Q: The target is a response regulator from Flammeovirgaceae: MDNNNYLIVEDQDIETMVTSRLIKKWFPDLVSTEKRNGKEALEYLSNSKNKFPGMIMVDLIMPIMDGFEFLERYDKTFHSKHPNTIVIVFTTSINPRDKTKALSFKCVSGFLEKPIGKDELMKVLK

The starting nanobody, numbered sequentially, is: QVQLQESGGGLVQAGDSLRLSCAASGRTFSIVYMGWFRQAPGKEREFVAASYYFEVYGDSVKGRFTISRNNAKNTVYLQMNSLKPEDTAVYYCVALVYRYDPDTGRRIKYDYWGQGTQVTVSS

Co-folded model of the target and the binder:
Amino acid sequence: MDNNNYLIVEDQDIETMVTSRLIKKWFPDLVSTEKRNGKEALEYLSNSKNKFPGMIMVDLIMPIMDGFEFLERYDKTFHSKHPNTIVIVFTTSINPRDKTKALSFKCVSGFLEKPIGKDELMKVLK
Amino acid sequence: QVQLQESGGGLVQAGDSLRLSCAASGRTFSIVYMGWFRQAPGKEREFVAASYYFEVYGDSVKGRFTISRNNAKNTVYLQMNSLKPEDTAVYYCVALVYRYDPDTGRRIKYDYWGQGTQVTVSS
């Protein structure tokens, strides 16, 4: 990761809190920014006053703009400018087509099932 | 659908303990997480605790509150120890379910909220 800031894109408060608490326990130096859907996440990333995150964790199941639409727009707009940002899909989906589709985006470095595990996250982080 | 009923709120003194209960009924097999949020007048809703794969706590209650779950009864409990006036709030039980969206073939998230139970801690 290029820096200690990461972005969680998740619409449910319980899931955001669980994820951020796990990551803080495992990696105390990481600092989260939290957005409730893909649209808010893209707005945050587009604002040059914000430090671009070293990692993005995005859920597939969200209202307004879901994770696939977020990944499509991210791939087109941000990935080439920020090749070192680690993009991780994290979801409860058991549909193997969702995993295949998520991993088809050039920006995606990993696909993790909720609840996330330390070892699985470390493998994506290297 | 899922219905949530909180109980156990009341008026207590600082330093006291109180135990909240939340019973879920309806389509309870679809519940992924159960937990508690609280809201004091004029403040934003604050995460208190959740029970799913393990227990998670908000920073302001860690070490004082304990969440537990009876899966056979679909009931979650919040044991609140060493209560402070700052803990005064309406406490809401929440359950997260995933529902099938027939139009897309995907699961969508839906949360159910109880009506709340008042906890008042006087000095």

A: All structures and effects described here come from a prediction model, and real binding may differ.

Q: What does A to R at position 50 of the nanobody do? This CDR2 alanine only grazes target I14.

A: It is predicted to impair binding. The complex has no reliable pose, perhaps because a long, charged side chain cannot fit beside the helix carrying I14.

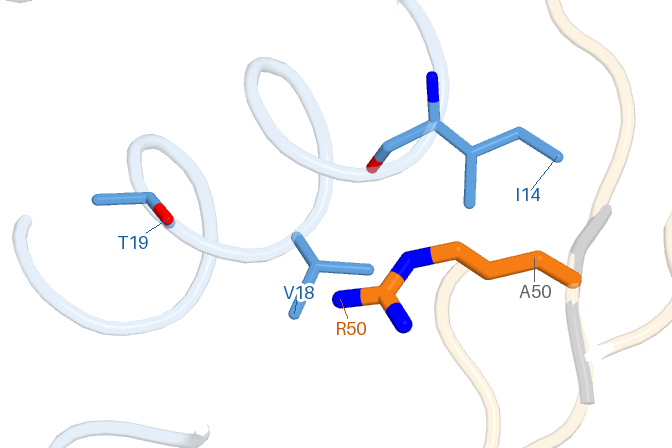
A to R at position 50, overlaid on the parent pose near target I14, V18 and T19, with the old side chain gray, the new one orange and the target blue. Each close-up shows one of several predicted models, with close polar atoms joined by dashes; a bond that most other predictions lack is treated as absent in the text.

Q: And Y to K at position 33, in CDR1, where the ring rests against target I14 and E15?

A: This mutation is computed to be unfavorable, and the binding arrangement becomes uncertain. Lysine could pair with E15, but probably cannot replace the ring's broad surface.

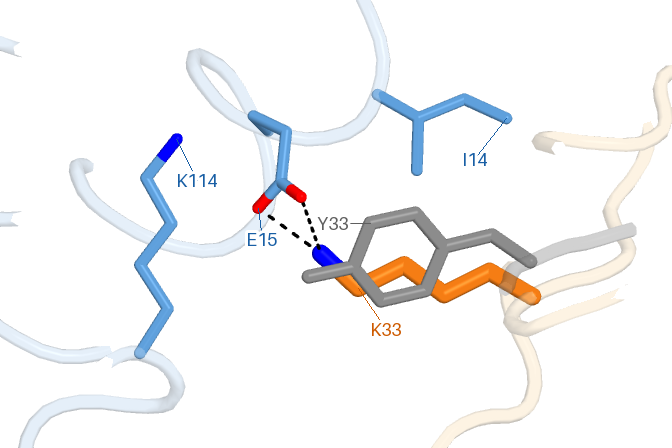
Y to K at position 33, with target I14, E15 and K114.

Q: What about A to M at position 50, beside target I14?

A: It is predicted to diminish binding, with no dependable pose. Methionine is uncharged, so size is the likely problem it shares with arginine.

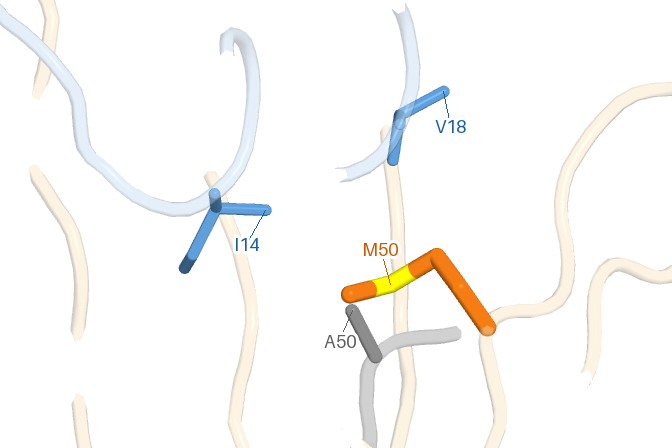
A to M at position 50, with target I14 and V18.

Q: In CDR3, leucine lies against target Q12 and E15. How does L to N at position 96 fare?

A: It is predicted to be tolerated, with no clear gain, so the parent sequence stays. Asparagine hydrogen bonds to Q12 and the pose shifts: binder Y52 replaces binder Y98 as a hydrogen-bond partner of target E15. The new interactions may roughly offset those lost.

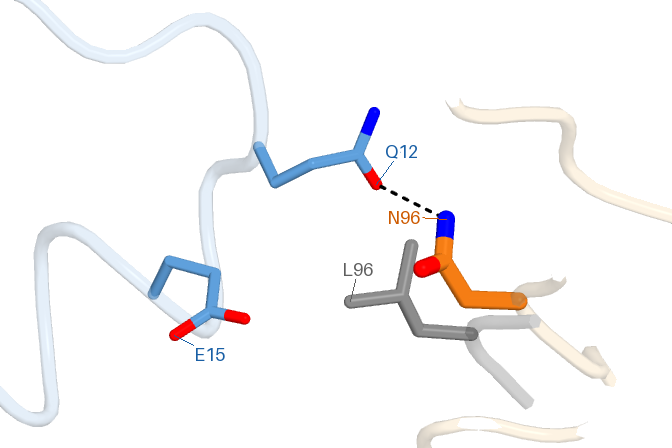
L to N at position 96, with target Q12 and E15.

Q: Next is S to N at position 30, a CDR1 residue with no lasting target contact.

A: This step is predicted to improve binding and joins the parent sequence. Asparagine makes no lasting contact either. A salt bridge appears between binder D59 and target K24, but the contacts do not explain the connection.

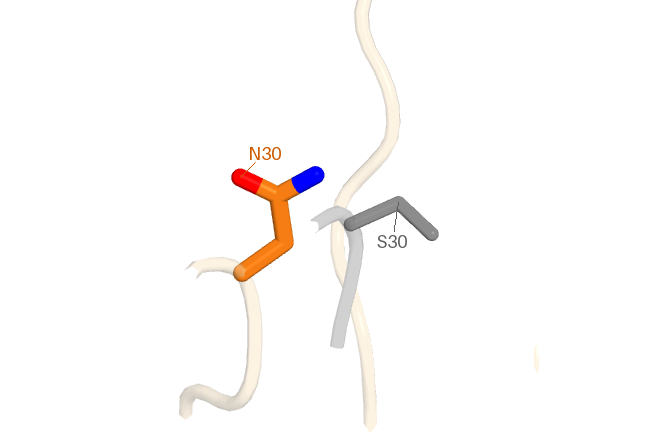
S to N at position 30, with no target residue near enough to show.

Q: What happens with Y to K at position 98? This CDR3 tyrosine hydrogen bonds to target E15 and leans on E15 and T92.

A: The mutation is predicted to be severely damaging. No credible pose emerges, suggesting that a flexible positive chain is a poor substitute for the ring, even near a glutamate.

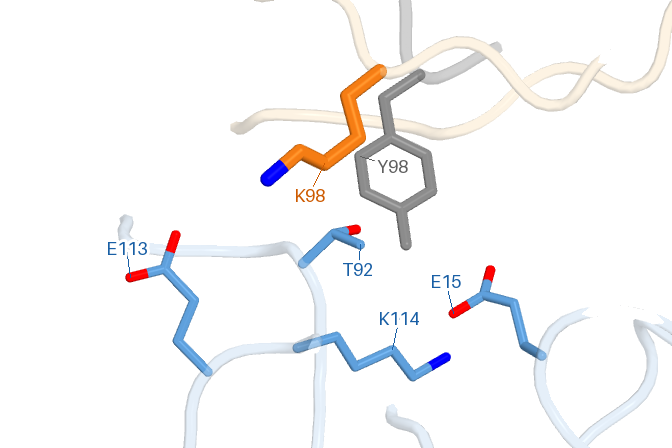
Y to K at position 98, with target E15, T92, E113 and K114.

Q: And L to F at position 96, where leucine now touches target Q12, I14 and E15?

A: It is computed to be unfavorable. Phenylalanine keeps only Q12, and neighboring contacts rearrange, with binder Y33 leaving target V18. The rigid ring may be too bulky for a spot that accepts leucine or asparagine.

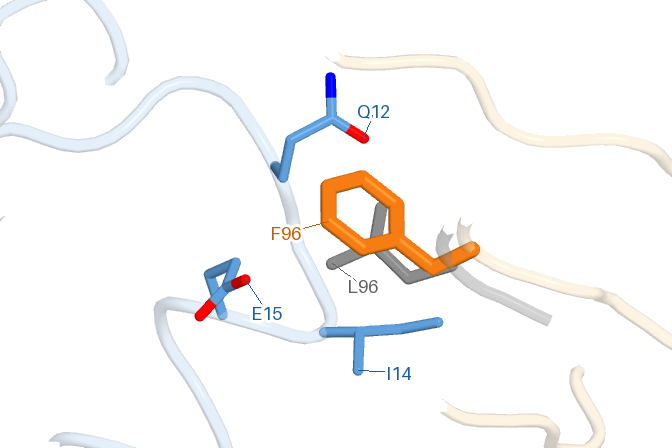
L to F at position 96, with target Q12, I14 and E15.

Q: How about V to F at position 94, which just brushes target I14?

A: This is predicted to impair binding. The ring does settle against I14, but binder Y33 loses target I14 and E15, and binder F37 loses target D13. The added bulk seems to displace useful contacts.

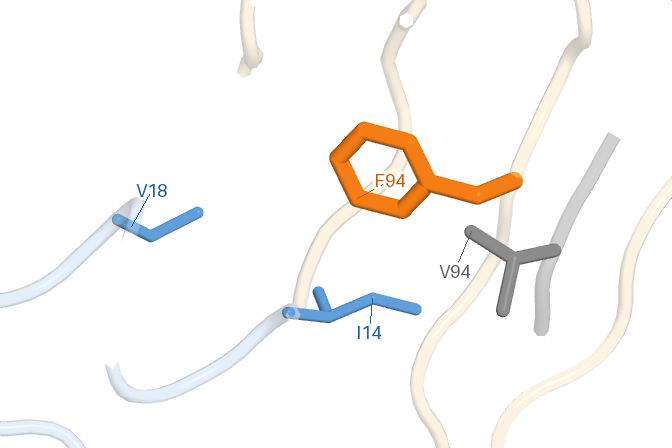
V to F at position 94, with target I14 and V18.

Q: What of I to L at position 108, a CDR3 residue without a consistent target contact?

A: It is predicted to boost binding greatly and is carried forward. Leucine reaches target I61, while binder Y33 gains a hydrogen bond to target E15 and contact with P115, though some other contacts fade. Branching farther from the backbone probably lets the same hydrophobic mass meet I61.

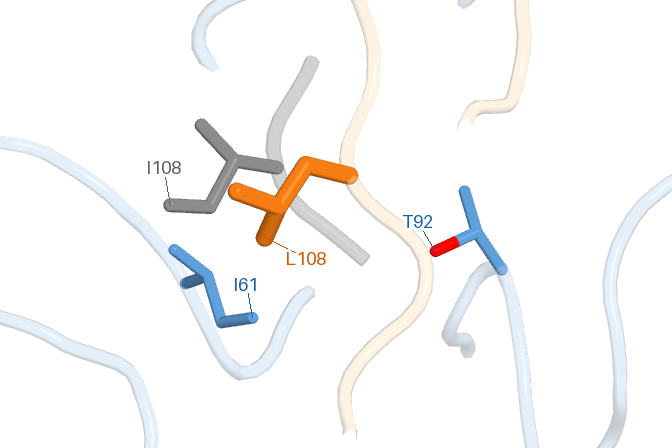
I to L at position 108, with target I61 and T92.

Q: The next step pairs Y to R at position 57 with R to A at position 106. The tyrosine skims target R21, while the arginine lies against target I61 and forms a salt bridge with D98.

A: Together they are computed to be highly unfavorable, leaving no trustworthy pose. Losing the salt bridge could matter, as could placing a positive charge near R21, but the effects cannot be separated.

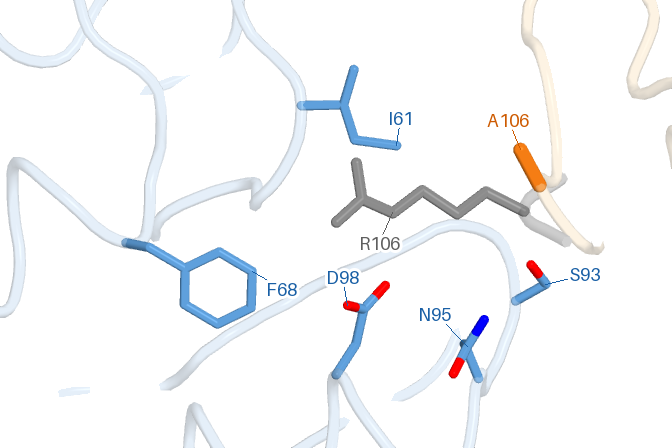
R to A at position 106, overlaid on the parent pose near target I61, F68 and D98.

Q: What about Y to M at position 98? The tyrosine now touches target T92, K114 and P115, besides bonding to E15.

A: Predicted binding is sharply diminished, and the nanobody cannot be placed with confidence. Methionine is hydrophobic but lacks both the flat ring and the hydroxyl, which may explain the loss.

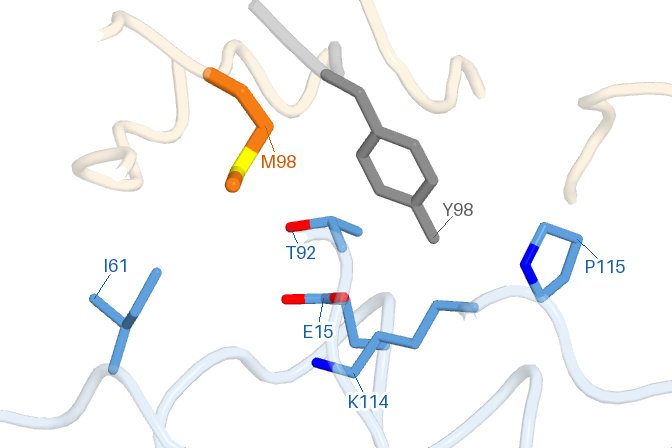
Y to M at position 98, with target E15, T92, K114 and P115.

Q: And R to F at position 106 with D to Q at position 111? The arginine contacts target I61 and D98, and the aspartate sits against target Q12.

A: The pair is predicted to be damaging. Phenylalanine touches L60, I61 and D98, while glutamine keeps Q12 and hydrogen bonds to the target backbone at D13 and I14. These additions may not repay the lost D98 salt bridge, though neither mutation is seen alone.

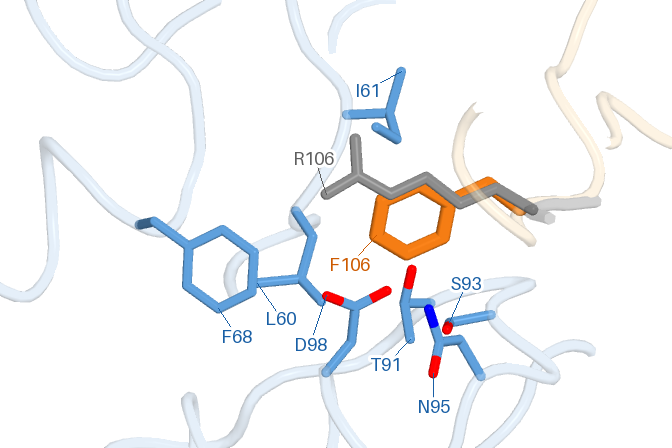
R to F at position 106, with target L60, I61, F68 and D98.

Q: What does L to N at position 108 do, where leucine meets target I61?

A: It is predicted to diminish binding. Asparagine hardly reaches I61. Taken with the isoleucine comparison, this suggests that both hydrophobicity and shape matter here.

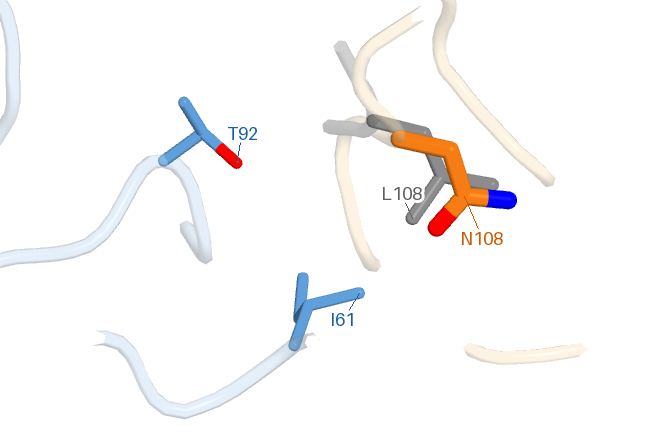
L to N at position 108, with target I61 and T92.

Q: How does Y to Q at position 98 fare, replacing the tyrosine between target E15, T92, K114 and P115?

A: It is predicted to impair binding severely, again without a reliable pose. Glutamine can donate hydrogen bonds, so that ability is apparently insufficient. Lysine, methionine and glutamine all lack the aromatic ring.

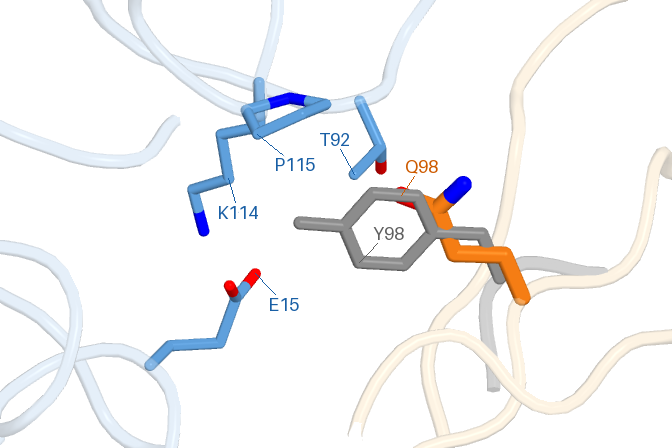
Y to Q at position 98, with target E15, T92, K114 and P115.

Q: Consider G to I at position 35 with Y to Q at position 52. The glycine is at the edge of target I14, and the tyrosine rests on target P115.

A: The combination is computed to be unfavorable. Isoleucine contacts I14, glutamine scarcely meets P115, and binder Y33 loses target I14 and E15. Crowding around I14 is plausible, but either mutation could be responsible.

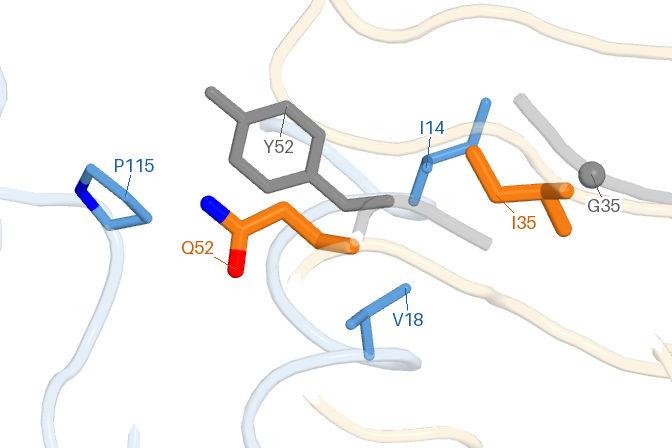
G to I at position 35 and Y to Q at position 52, with target I14, V18 and P115.

Q: What about L to R at position 96 with R to G at position 107? The leucine touches target I14 and E15, and the arginine lies along target T92, bonding to it through the backbone.

A: This step is predicted to be very damaging. The new arginine touches Q12 and forms a salt bridge with E15, but glycine loses T92 and only grazes I61. The pose shifts, and binder Y33 loses its E15 hydrogen bond. Bulk at 96, a looser CDR3, or both may be the cause.

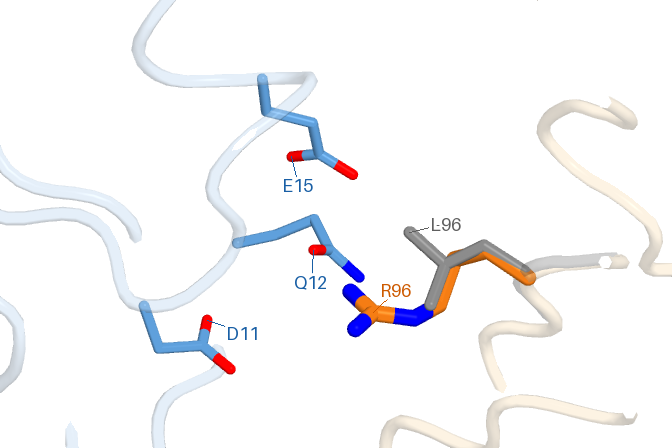
L to R at position 96, with the parent overlaid on the new pose near target D11, Q12 and E15.

Q: And Y to R at position 52, against target P115, with D to S at position 111, against target Q12?

A: The pair is predicted to be advantageous, and both are kept. Arginine retains P115 and serine hydrogen bonds to Q12. Binder F54 also reaches P115, although binder Y33 loses it and E15. Removing a negative charge and adding a positive one may suit this acidic part of the target, but neither mutation can be credited alone.

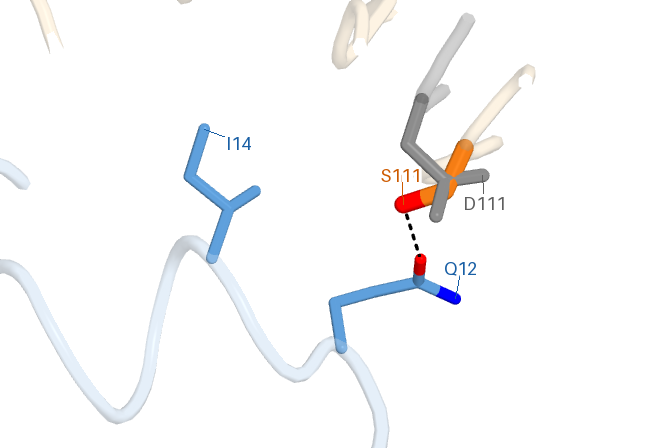
D to S at position 111, with target Q12 and I14.

Q: Which design is best overall?

A: The one with N30, L108, R52 and S111, which has a confidently modelled interface and is predicted to bind far better than the start: QVQLQESGGGLVQAGDSLRLSCAASGRTFNIVYMGWFRQAPGKEREFVAASRYFEVYGDSVKGRFTISRNNAKNTVYLQMNSLKPEDTAVYYCVALVYRYDPDTGRRLKYSYWGQGTQVTVSS

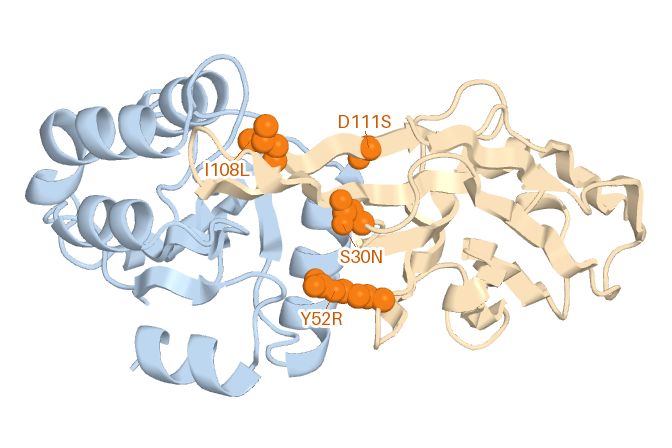
The final complex, with the target pale blue, the binder pale orange and the mutated side chains as orange spheres.

Q: What does this target want from a binder?

A: The predictions favor hydrophobic cover for the target helix bearing I14, M17, V18 and L22, supplied by binder Y33, F37, F47, F54 and V56. In CDR3, they favor tyrosine at 98, against target E15 and T92, and leucine at 108, against target I61.

Complementary charges surround these contacts. Binder K109 pairs with target E10, D11 and D59, binder R45 with target D13, and binder R106 with target D98, while binder D59 meets target R21 and K24. Arginine at 52 and serine at 111 are favored as a pair.

The predictions argue against larger side chains at binder positions 50, 94 and 96, which all border target I14, and against giving up the rings at 33 and 98 or making 108 polar. Arginines 106 and 107 seem worth keeping, although each is replaced only alongside another mutation.